The binder covers a mostly nonpolar surface on TmoT, a bacterial response regulator, where a helix lies beside a strand, with loops and charged side chains around the edges.

Target sequence: MTPRNALVHVVDDDLSMREAVSSLLRSFGLRVETYASATEFLDHYARSKLEPECLVLDVRMPGLSGLELQRQLQTLHPQLPIIFITAHGDIPMTVRAMKAGAMEFLPKPFRDEDLLDAIEASLERSHAVLRDSESIQVLKDRFASLTPREREVLALLSQGLRNKQTADRMGISEVTVKVHRHNLMEKMQATSVPMLIGMLERLRNATGEPLPPNGQGNSLAAG

Starting minibinder, 65 residues: SSEEDEREPPEQLRRVIRALRSIYNHLARQLEAEGVGSPSGPRMIEELGAFAAFIEYYQEILARK

The two are predicted to dock like this:
Amino acid sequence: MTPRNALVHVVDDDLSMREAVSSLLRSFGLRVETYASATEFLDHYARSKLEPECLVLDVRMPGLSGLELQRQLQTLHPQLPIIFITAHGDIPMTVRAMKAGAMEFLPKPFRDEDLLDAIEASLERSHAVLRDSESIQVLKDRFASLTPREREVLALLSQGLRNKQTADRMGISEVTVKVHRHNLMEKMQATSVPMLIGMLERLRNATGEPLPPNGQGNSLAAG
Amino acid sequence: SSEEDEREPPEQLRRVIRALRSIYNHLARQLEAEGVGSPSGPRMIEELGAFAAFIEYYQEILARK
């Protein structure tokens, strides 16, 4: 396994477990940070936007439990892959953790191979999320490069209006709409309307409402 | 509740089933290593039965989707 620019967090109140997991992971070239409690992890953790990361987390710990930490992380970093390990896994606990999105639930003692496989899958998922976020940022930057008139044409195009309808709505000539449409397609680097719509759907899905209308003031007044 | 389980997306149900199977397989290996006649054998058999029942329960829900 080649070294990676990835970080594995290990939270377990058992020093022997932290040392054993840390030693194992470092022997495979992984960067590892360990924490004795969920509270210690929360006090030091900062979400990485550049590096794949995952969390190996004991379910039962004094103070804040692993399941309680999972719930708090849903707000702080909902995409952080979590691998639970536990000496004591019961059915309700397992079901709650997995329904809440855990990557894996491993009983102690676990085989080194099982933990490494879970970590590899988790880091790959984290990497994919980072890749997708970079792609979304490129689309946001392209969208930001549009003029207000180009954004108006884009919004009306996305509603299914044809050039004549768009021109009527905007109070401009159909020729001017065609110019704006050409320019926005170039700036968005879209070669077809279906491709453009796909880009907008990706932005909407990533942000919830990626196609702002031109604010409360429709840019129809701006020529 | 079973109403909540019925509403779970298929992918979440698959994750639950996978985790339950992992624990089942771990317990099964432990029982084999210790022997069915060991002092903990009856408890482990009961636990395996419970996991198997829940695996089947979630598998049935998944199959209906």
């Amino acid at each position: 396994m080649t070294p990676r620019n990835a970080l594995v967090h290990v939270v377990d109140d058992d020093l022997s477990m932290r040392e054993a997991v840390s030693s194992l992971l470092r022997s495979f070239g992984l960067r590892v940070e360990t924490y004795a409690s969920a509270t210690e992890f929360l006090d030091h953790y900062a979400r990485s936007k550049l590096e794949p990361e995952c969390l190996v987390l004991d379910v039962r710990m004094p103070g804040l439990s692993g399941l309680e930490l999972q719930r708090q992380l849903q707000t702080l970093h909902p995409q952080l892959p979590i691998i639970f390990i536990t000496a004591h896994g019961d059915i309700p606990m397992t079901v709650r953790a997995m329904k809440a999105g855990a990557m894996e639930f491993l009983p102690k003692p676990f085989r080194d191979e099982d933990l490494l496989d879970a970590i590899e899958a988790s880091l790959e998922r984290s990497h994919a999320v980072l890749r997708d976020s970079e792609s979304i940022q490129v689309l946001k930057d392209r969208f930001a490069s549009l003029t207000p008139r180009e954004r108006e044409v884009l919004a009306l195009l996305s509603q299914g209006l044809r050039n004549k309808q768009t021109a009527d709505r905007m109070g401009i000539s159909e020729v001017t709409v065609k110019v704006h449409r050409h320019n926005l397609m170039e700036k968005m680097q879209a070669t077809s309307v279906p491709m453009l719509i796909g880009m907008l759907e990706r932005l909407r899905n990533a942000t919830g409402e990626p196609l702002p209308p031109n604010g409360q003031g429709n840019s129809l007044a701006a020529g | 509740s079973s109403e909540e389980d019925e509403r779970e997306p298929p992918e979440q149900l698959r994750r639950v089933i996978r985790a339950l199977r992992s624990i089942y397989n771990h317990l099964a290996r432990q029982l084999e290593a210790e022997g069915v006649g060991s002092p903990s054998g009856p408890r482990m058999i009961e636990e395996l039965g419970a996991f198997a029942a829940f695996i089947e329960y979630y598998q049935e829900i998944l199959a209906r989707k």

The target's helix presents Ile91, Thr94, Val95, Met98 and Lys99, and its strand runs from Glu104 to Pro107. The binder lays its second helix across both, while its third helix meets Ile91 and Val95. Every structure and outcome here is a computed prediction rather than a measurement. Each variant is made from the working design, the best so far, and compared with it.

## Variant 1: S22H

In our computational screen, S22H is predicted to strengthen binding. Ser22, on the binder's second helix, only grazes the target's strand. Histidine reaches farther, lying against the target's Glu104 and Leu106 and hydrogen bonding to Glu104, which probably explains the gain. Elsewhere, binder Gln12 gains a hydrogen bond to the backbone of target Met98. His22 joins the working design.

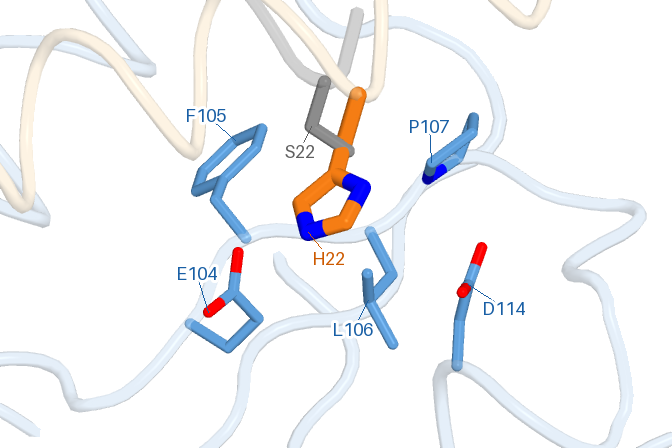
S22H, with the old side chain gray, the new one orange, and target residues including Glu104 and Leu106 blue. These views use one predicted model apiece and draw its polar contacts as dashes; only those that persist from model to model count as bonds in the text.

## Variant 2: Y58F

Y58F appears to compromise predicted binding severely. On the binder's third helix, either ring rests against the target's Val95. The only chemical difference is the tyrosine hydroxyl, and the contacts do not explain why losing it costs so much. Tyr58 stays.

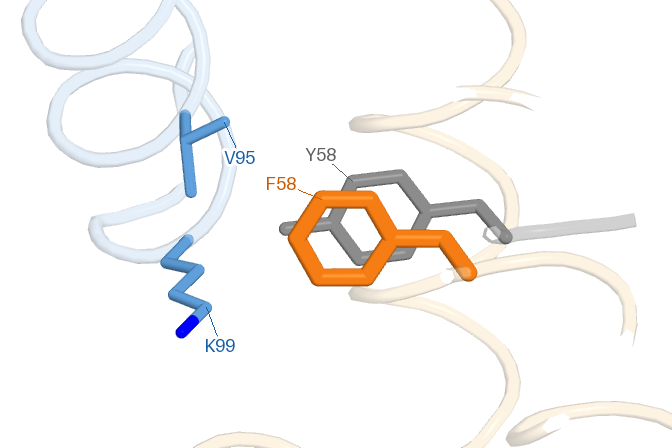
Y58F beside the target's Val95 and Lys99.

## Variant 3: L20V

L20V yields a binder expected to grip the target less firmly. Leu20 extends from the second helix to the target's Ile91, Thr94 and Val95, whereas valine reaches only Thr94. Val95 also trades its contact with binder Tyr58 for one with Phe54. The shorter side chain seems to leave this patch underfilled, and leucine is kept.

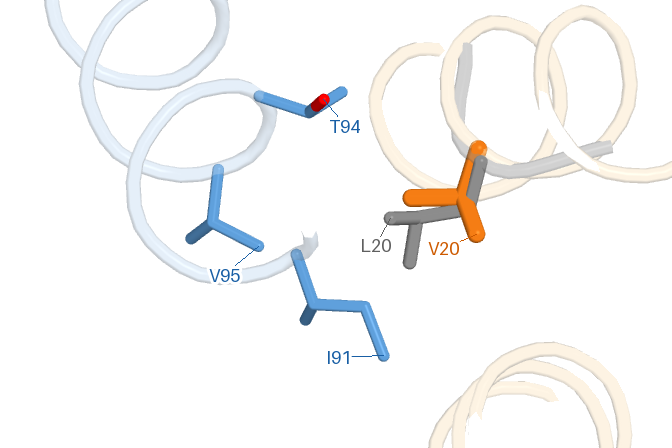
L20V facing the target's Ile91, Thr94 and Val95.

## Variant 4: F51E

The modeled complex suggests that F51E loosens binding. Phe51, on the third helix, covers the target's Asp90 and Ile91, and glutamate retains only Ile91. A carboxylate is probably a poor partner for both, being too polar for the isoleucine and sharing the aspartate's charge. Phe51 remains.

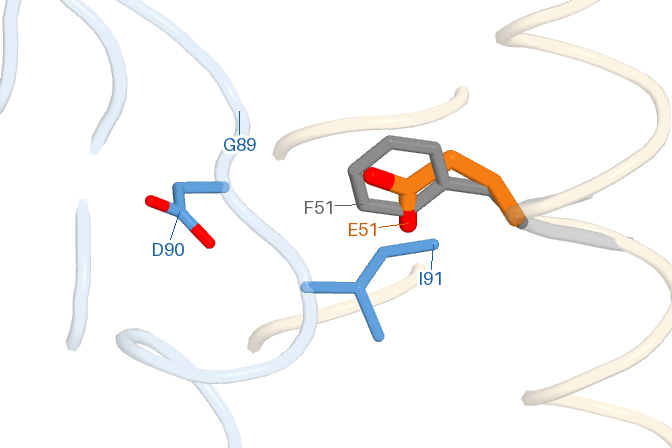
F51E near the target's Gly89, Asp90 and Ile91.

## Variant 5: H22E

H22E is predicted to weaken binding sharply. The variant cannot be placed reliably on the target, so there are no new contacts to read. Since His22 hydrogen bonds to the target's Glu104, repulsion between two glutamates is a plausible cause. The working design keeps histidine.

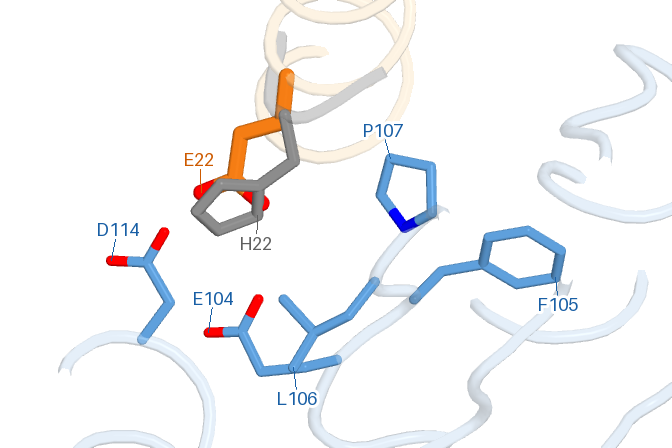
H22E with the target's Glu104, Leu106 and Asp114.

## Variant 6: E8L

E8L appears to give predicted binding a large boost. Glu8, in the loop before the binder's second helix, hardly meets the target's Lys99 in the working design, despite their opposite charges. Leucine settles against it, presumably using the hydrocarbon stem of the lysine. Farther off, binder Arg15, Ala19 and His22 gain contacts with target Met103, Phe105 and Asp114, respectively. Leu8 is carried forward.

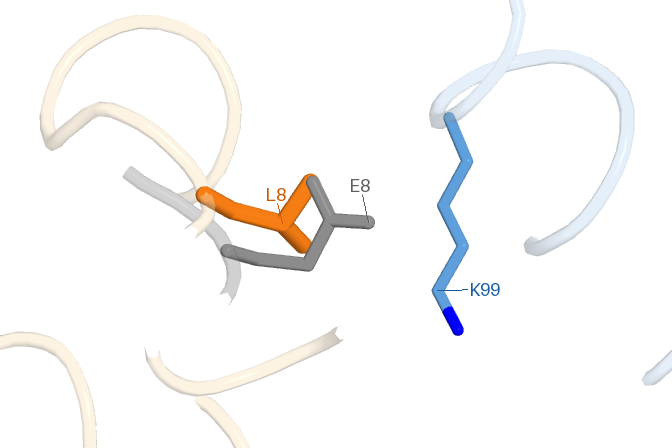
E8L next to the target's Lys99.

## Variant 7: H22T

H22T gives a binder computed to hold the target less firmly. Threonine only skims the strand, giving up the hydrogen bond to the target's Glu104 and the close fit against Glu104, Leu106 and Asp114. Like the original serine, it looks too short for this site. His22 is retained.

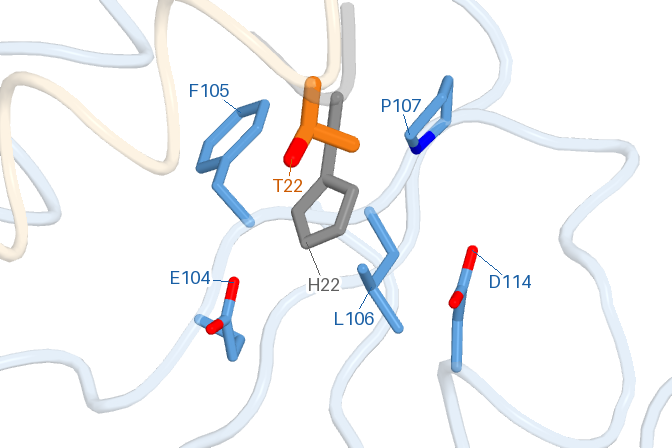
H22T alongside the target's strand, Glu104 to Pro107, and Asp114.

## Variant 8: L20S and Y58M

In the modeled complex, L20S with Y58M loosens binding greatly. Ser20 just brushes the target's Thr94, where leucine spans Ile91, Thr94 and Val95. Met58 finds no lasting contact to replace the tyrosine's with Val95. Both mutations strip cover from the same target helix, so either could be responsible, and neither is kept.

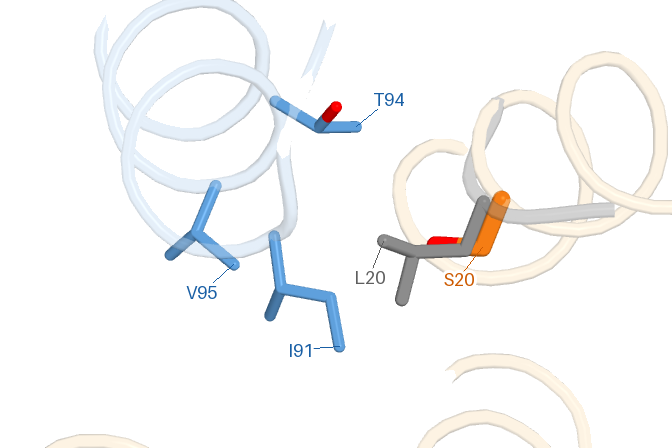
L20S opposite the target's Ile91, Thr94 and Val95.

## Variant 9: A19H and F51W

Our screen predicts that A19H with F51W weakens binding substantially. No trustworthy arrangement of the complex emerges. In the working design, Ala19 tucks against the target's Met98 and Phe105, and Phe51 against Asp90 and Ile91. Both replacements are larger, so crowding is likely, though the pair cannot tell us where. Both are dropped.

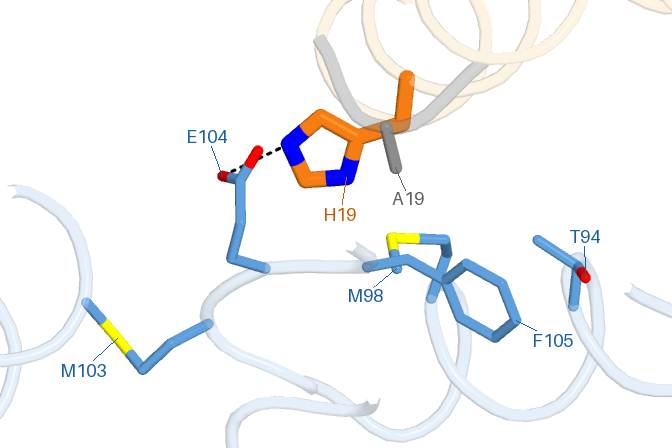
A19H among the target's Thr94, Met98 and Phe105.

## Variant 10: I23R and Y58F

Together, I23R and Y58F appear to compromise modeled binding. Arg23, on the second helix, keeps isoleucine's contacts with the target's Phe105 and Pro107, adds Gly89 and Thr94, and hydrogen bonds to the Gly89 backbone. Phe58 still meets target Val95, but contacts lapse elsewhere, including binder Ala19 with Phe105. Y58F is already unfavorable alone, so we cannot pin the loss on arginine. The working design is unchanged.

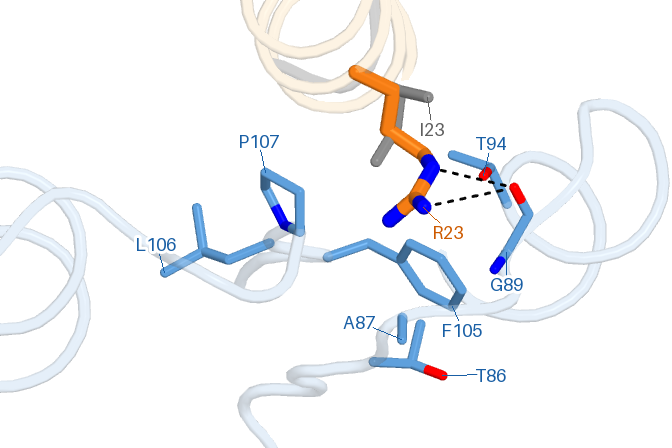
I23R with the target's Gly89, Thr94, Phe105 and Pro107.

## Variant 11: L20T

L20T yields a binder with a much weaker predicted grip. Threonine loses the target's Ile91 and Val95 and scarcely reaches Thr94. It has roughly valine's shape with a hydroxyl in place of a methyl, so it probably adds unwelcome polarity to the same lack of reach. Leu20 stays.

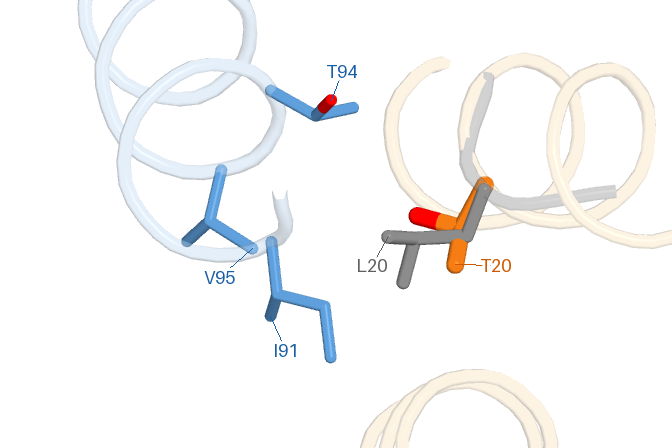
L20T beside the target's Ile91, Thr94 and Val95.

## Variant 12: A19I

The modeling suggests that A19I loosens binding drastically, and it gives no dependable bound structure. Alanine's methyl already touches the target's Met98 and Phe105, so a branched side chain may prop the second helix away from the surface. That reading also fits the variant containing His19. Alanine is kept.

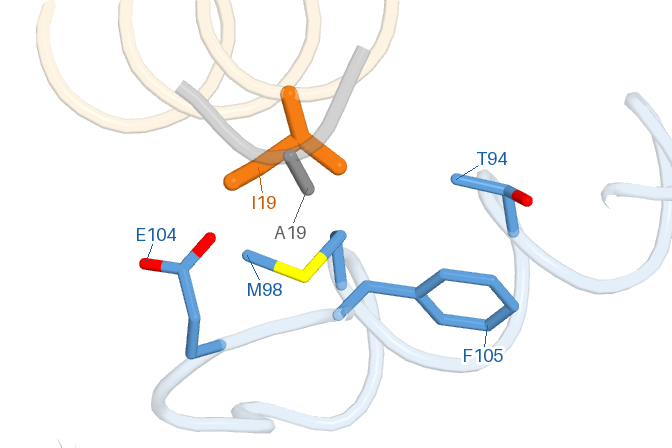
A19I near the target's Met98 and Phe105.

## Variant 13: L8V

In the screen, L8V is predicted to weaken binding. Valine makes only glancing contact with the target's Lys99, and binder His22 loses target Asp114. Being nonpolar is apparently not enough at this loop position without leucine's length. Leu8 remains.

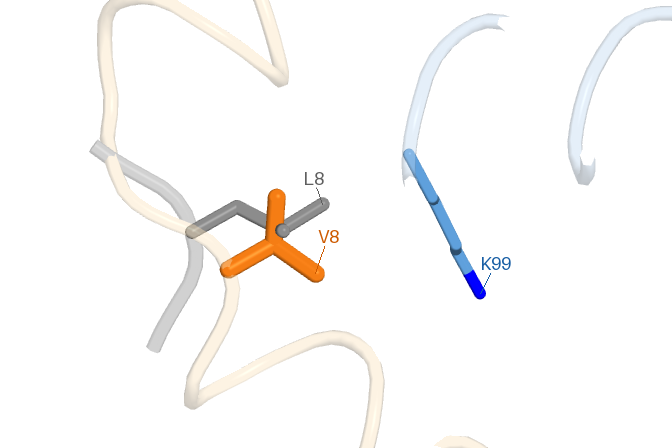
L8V beside the target's Lys99.

## Variant 14: R18P and H26R

R18P with H26R appears to damage predicted binding badly, leaving the binder's placement uncertain. In the working design, Arg18 forms a salt bridge with the target's Glu104 and a hydrogen bond to the Met103 backbone, while His26 rests on target Pro107 and Pro109. Proline cannot make arginine's bonds and tends to disrupt helices. That makes it the natural suspect, but its effect is not separated from that of H26R. Neither is adopted.

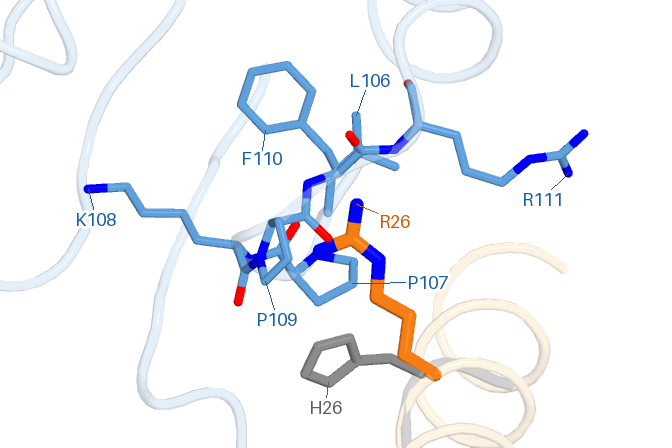
H26R, with the variant laid onto the earlier design's pose, near the target's Pro107, Lys108 and Pro109.

## Variant 15: V16I and I23M

V16I with I23M yields a binder predicted to grip more firmly. On the second helix, Ile16 meets the target's Met98 as valine does. Met23 keeps target Phe105 and Pro107 and extends to Gly89. Both may fill space a little better while staying nonpolar, though the credit cannot be divided. Both enter the working design.

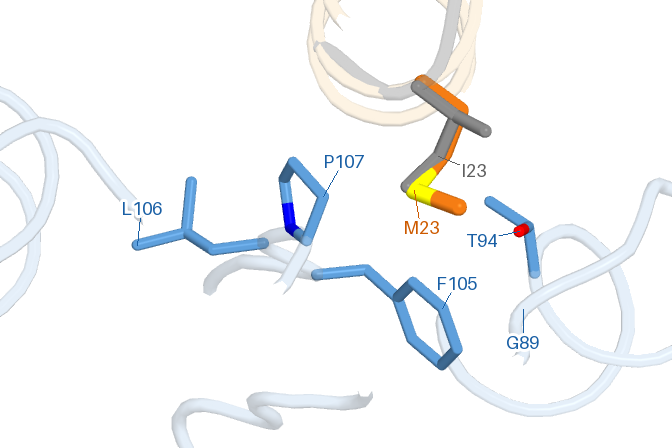
I23M with the target's Gly89, Phe105 and Pro107.

## Variant 16: D5H and L20F

The modeled complex suggests that D5H with L20F loosens binding markedly. On the first helix, His5 touches the target's Lys99 but forfeits aspartate's salt bridge. Phe20 reaches target Ile91 as well as leucine's current partners, Thr94 and Val95, yet binder Tyr58 loses Val95. The lost charge pair, crowding by the ring, or both could be responsible. The pair is set aside.

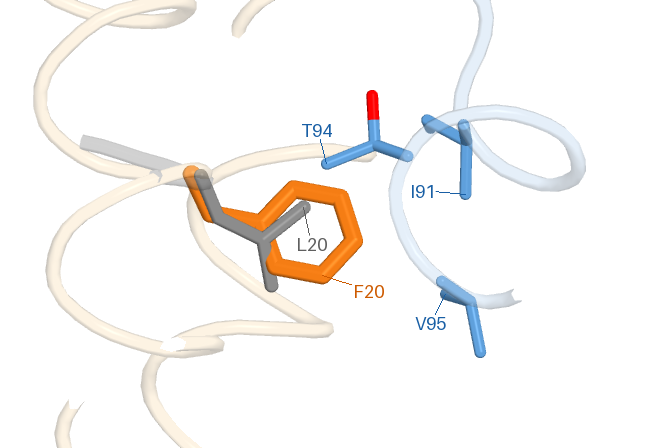
L20F facing the target's Ile91, Thr94 and Val95.

## The resulting design

The best design overall is variant 15, which carries E8L, V16I, S22H and I23M. It is predicted to bind far better than the start, with a confidently modeled interface.

Final sequence: SSEEDERLPPEQLRRIIRALRHMYNHLARQLEAEGVGSPSGPRMIEELGAFAAFIEYYQEILARK

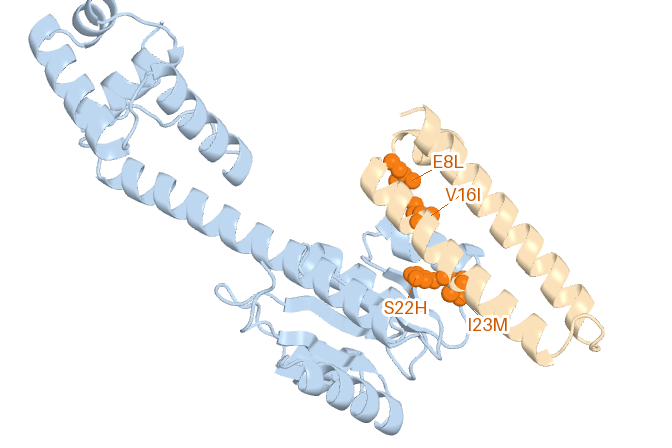
The whole final complex, with the target pale blue, the binder pale orange, and side chains that differ from the start as orange spheres.

## What this surface wants

The predictions favor a closely fitted nonpolar center on the binder's second helix. That means a small alanine at 19 against the target's Met98, and leucine at 20 against Thr94 and Val95. Ile16 and Met23 are favored as a pair, the first over target Met98 and the second over Gly89, Phe105 and Pro107. From the third helix, aromatic Phe51 and Phe54 cover target Ile91, and Tyr58 covers Val95.

Around that center, the target's Glu104 is well served by binder Arg18 and His22, which can reach it and donate hydrogen bonds. Target Lys99 pairs with binder Asp5. Leucine is preferred at binder position 8, although its contact with Lys99 is not evident in the final model.

On the binder, the predictions argue against bulk at 19, short or polar side chains at 20, short ones at 22, valine or glutamate at 8, glutamate at 22 or 51, and removing the hydroxyl of Tyr58.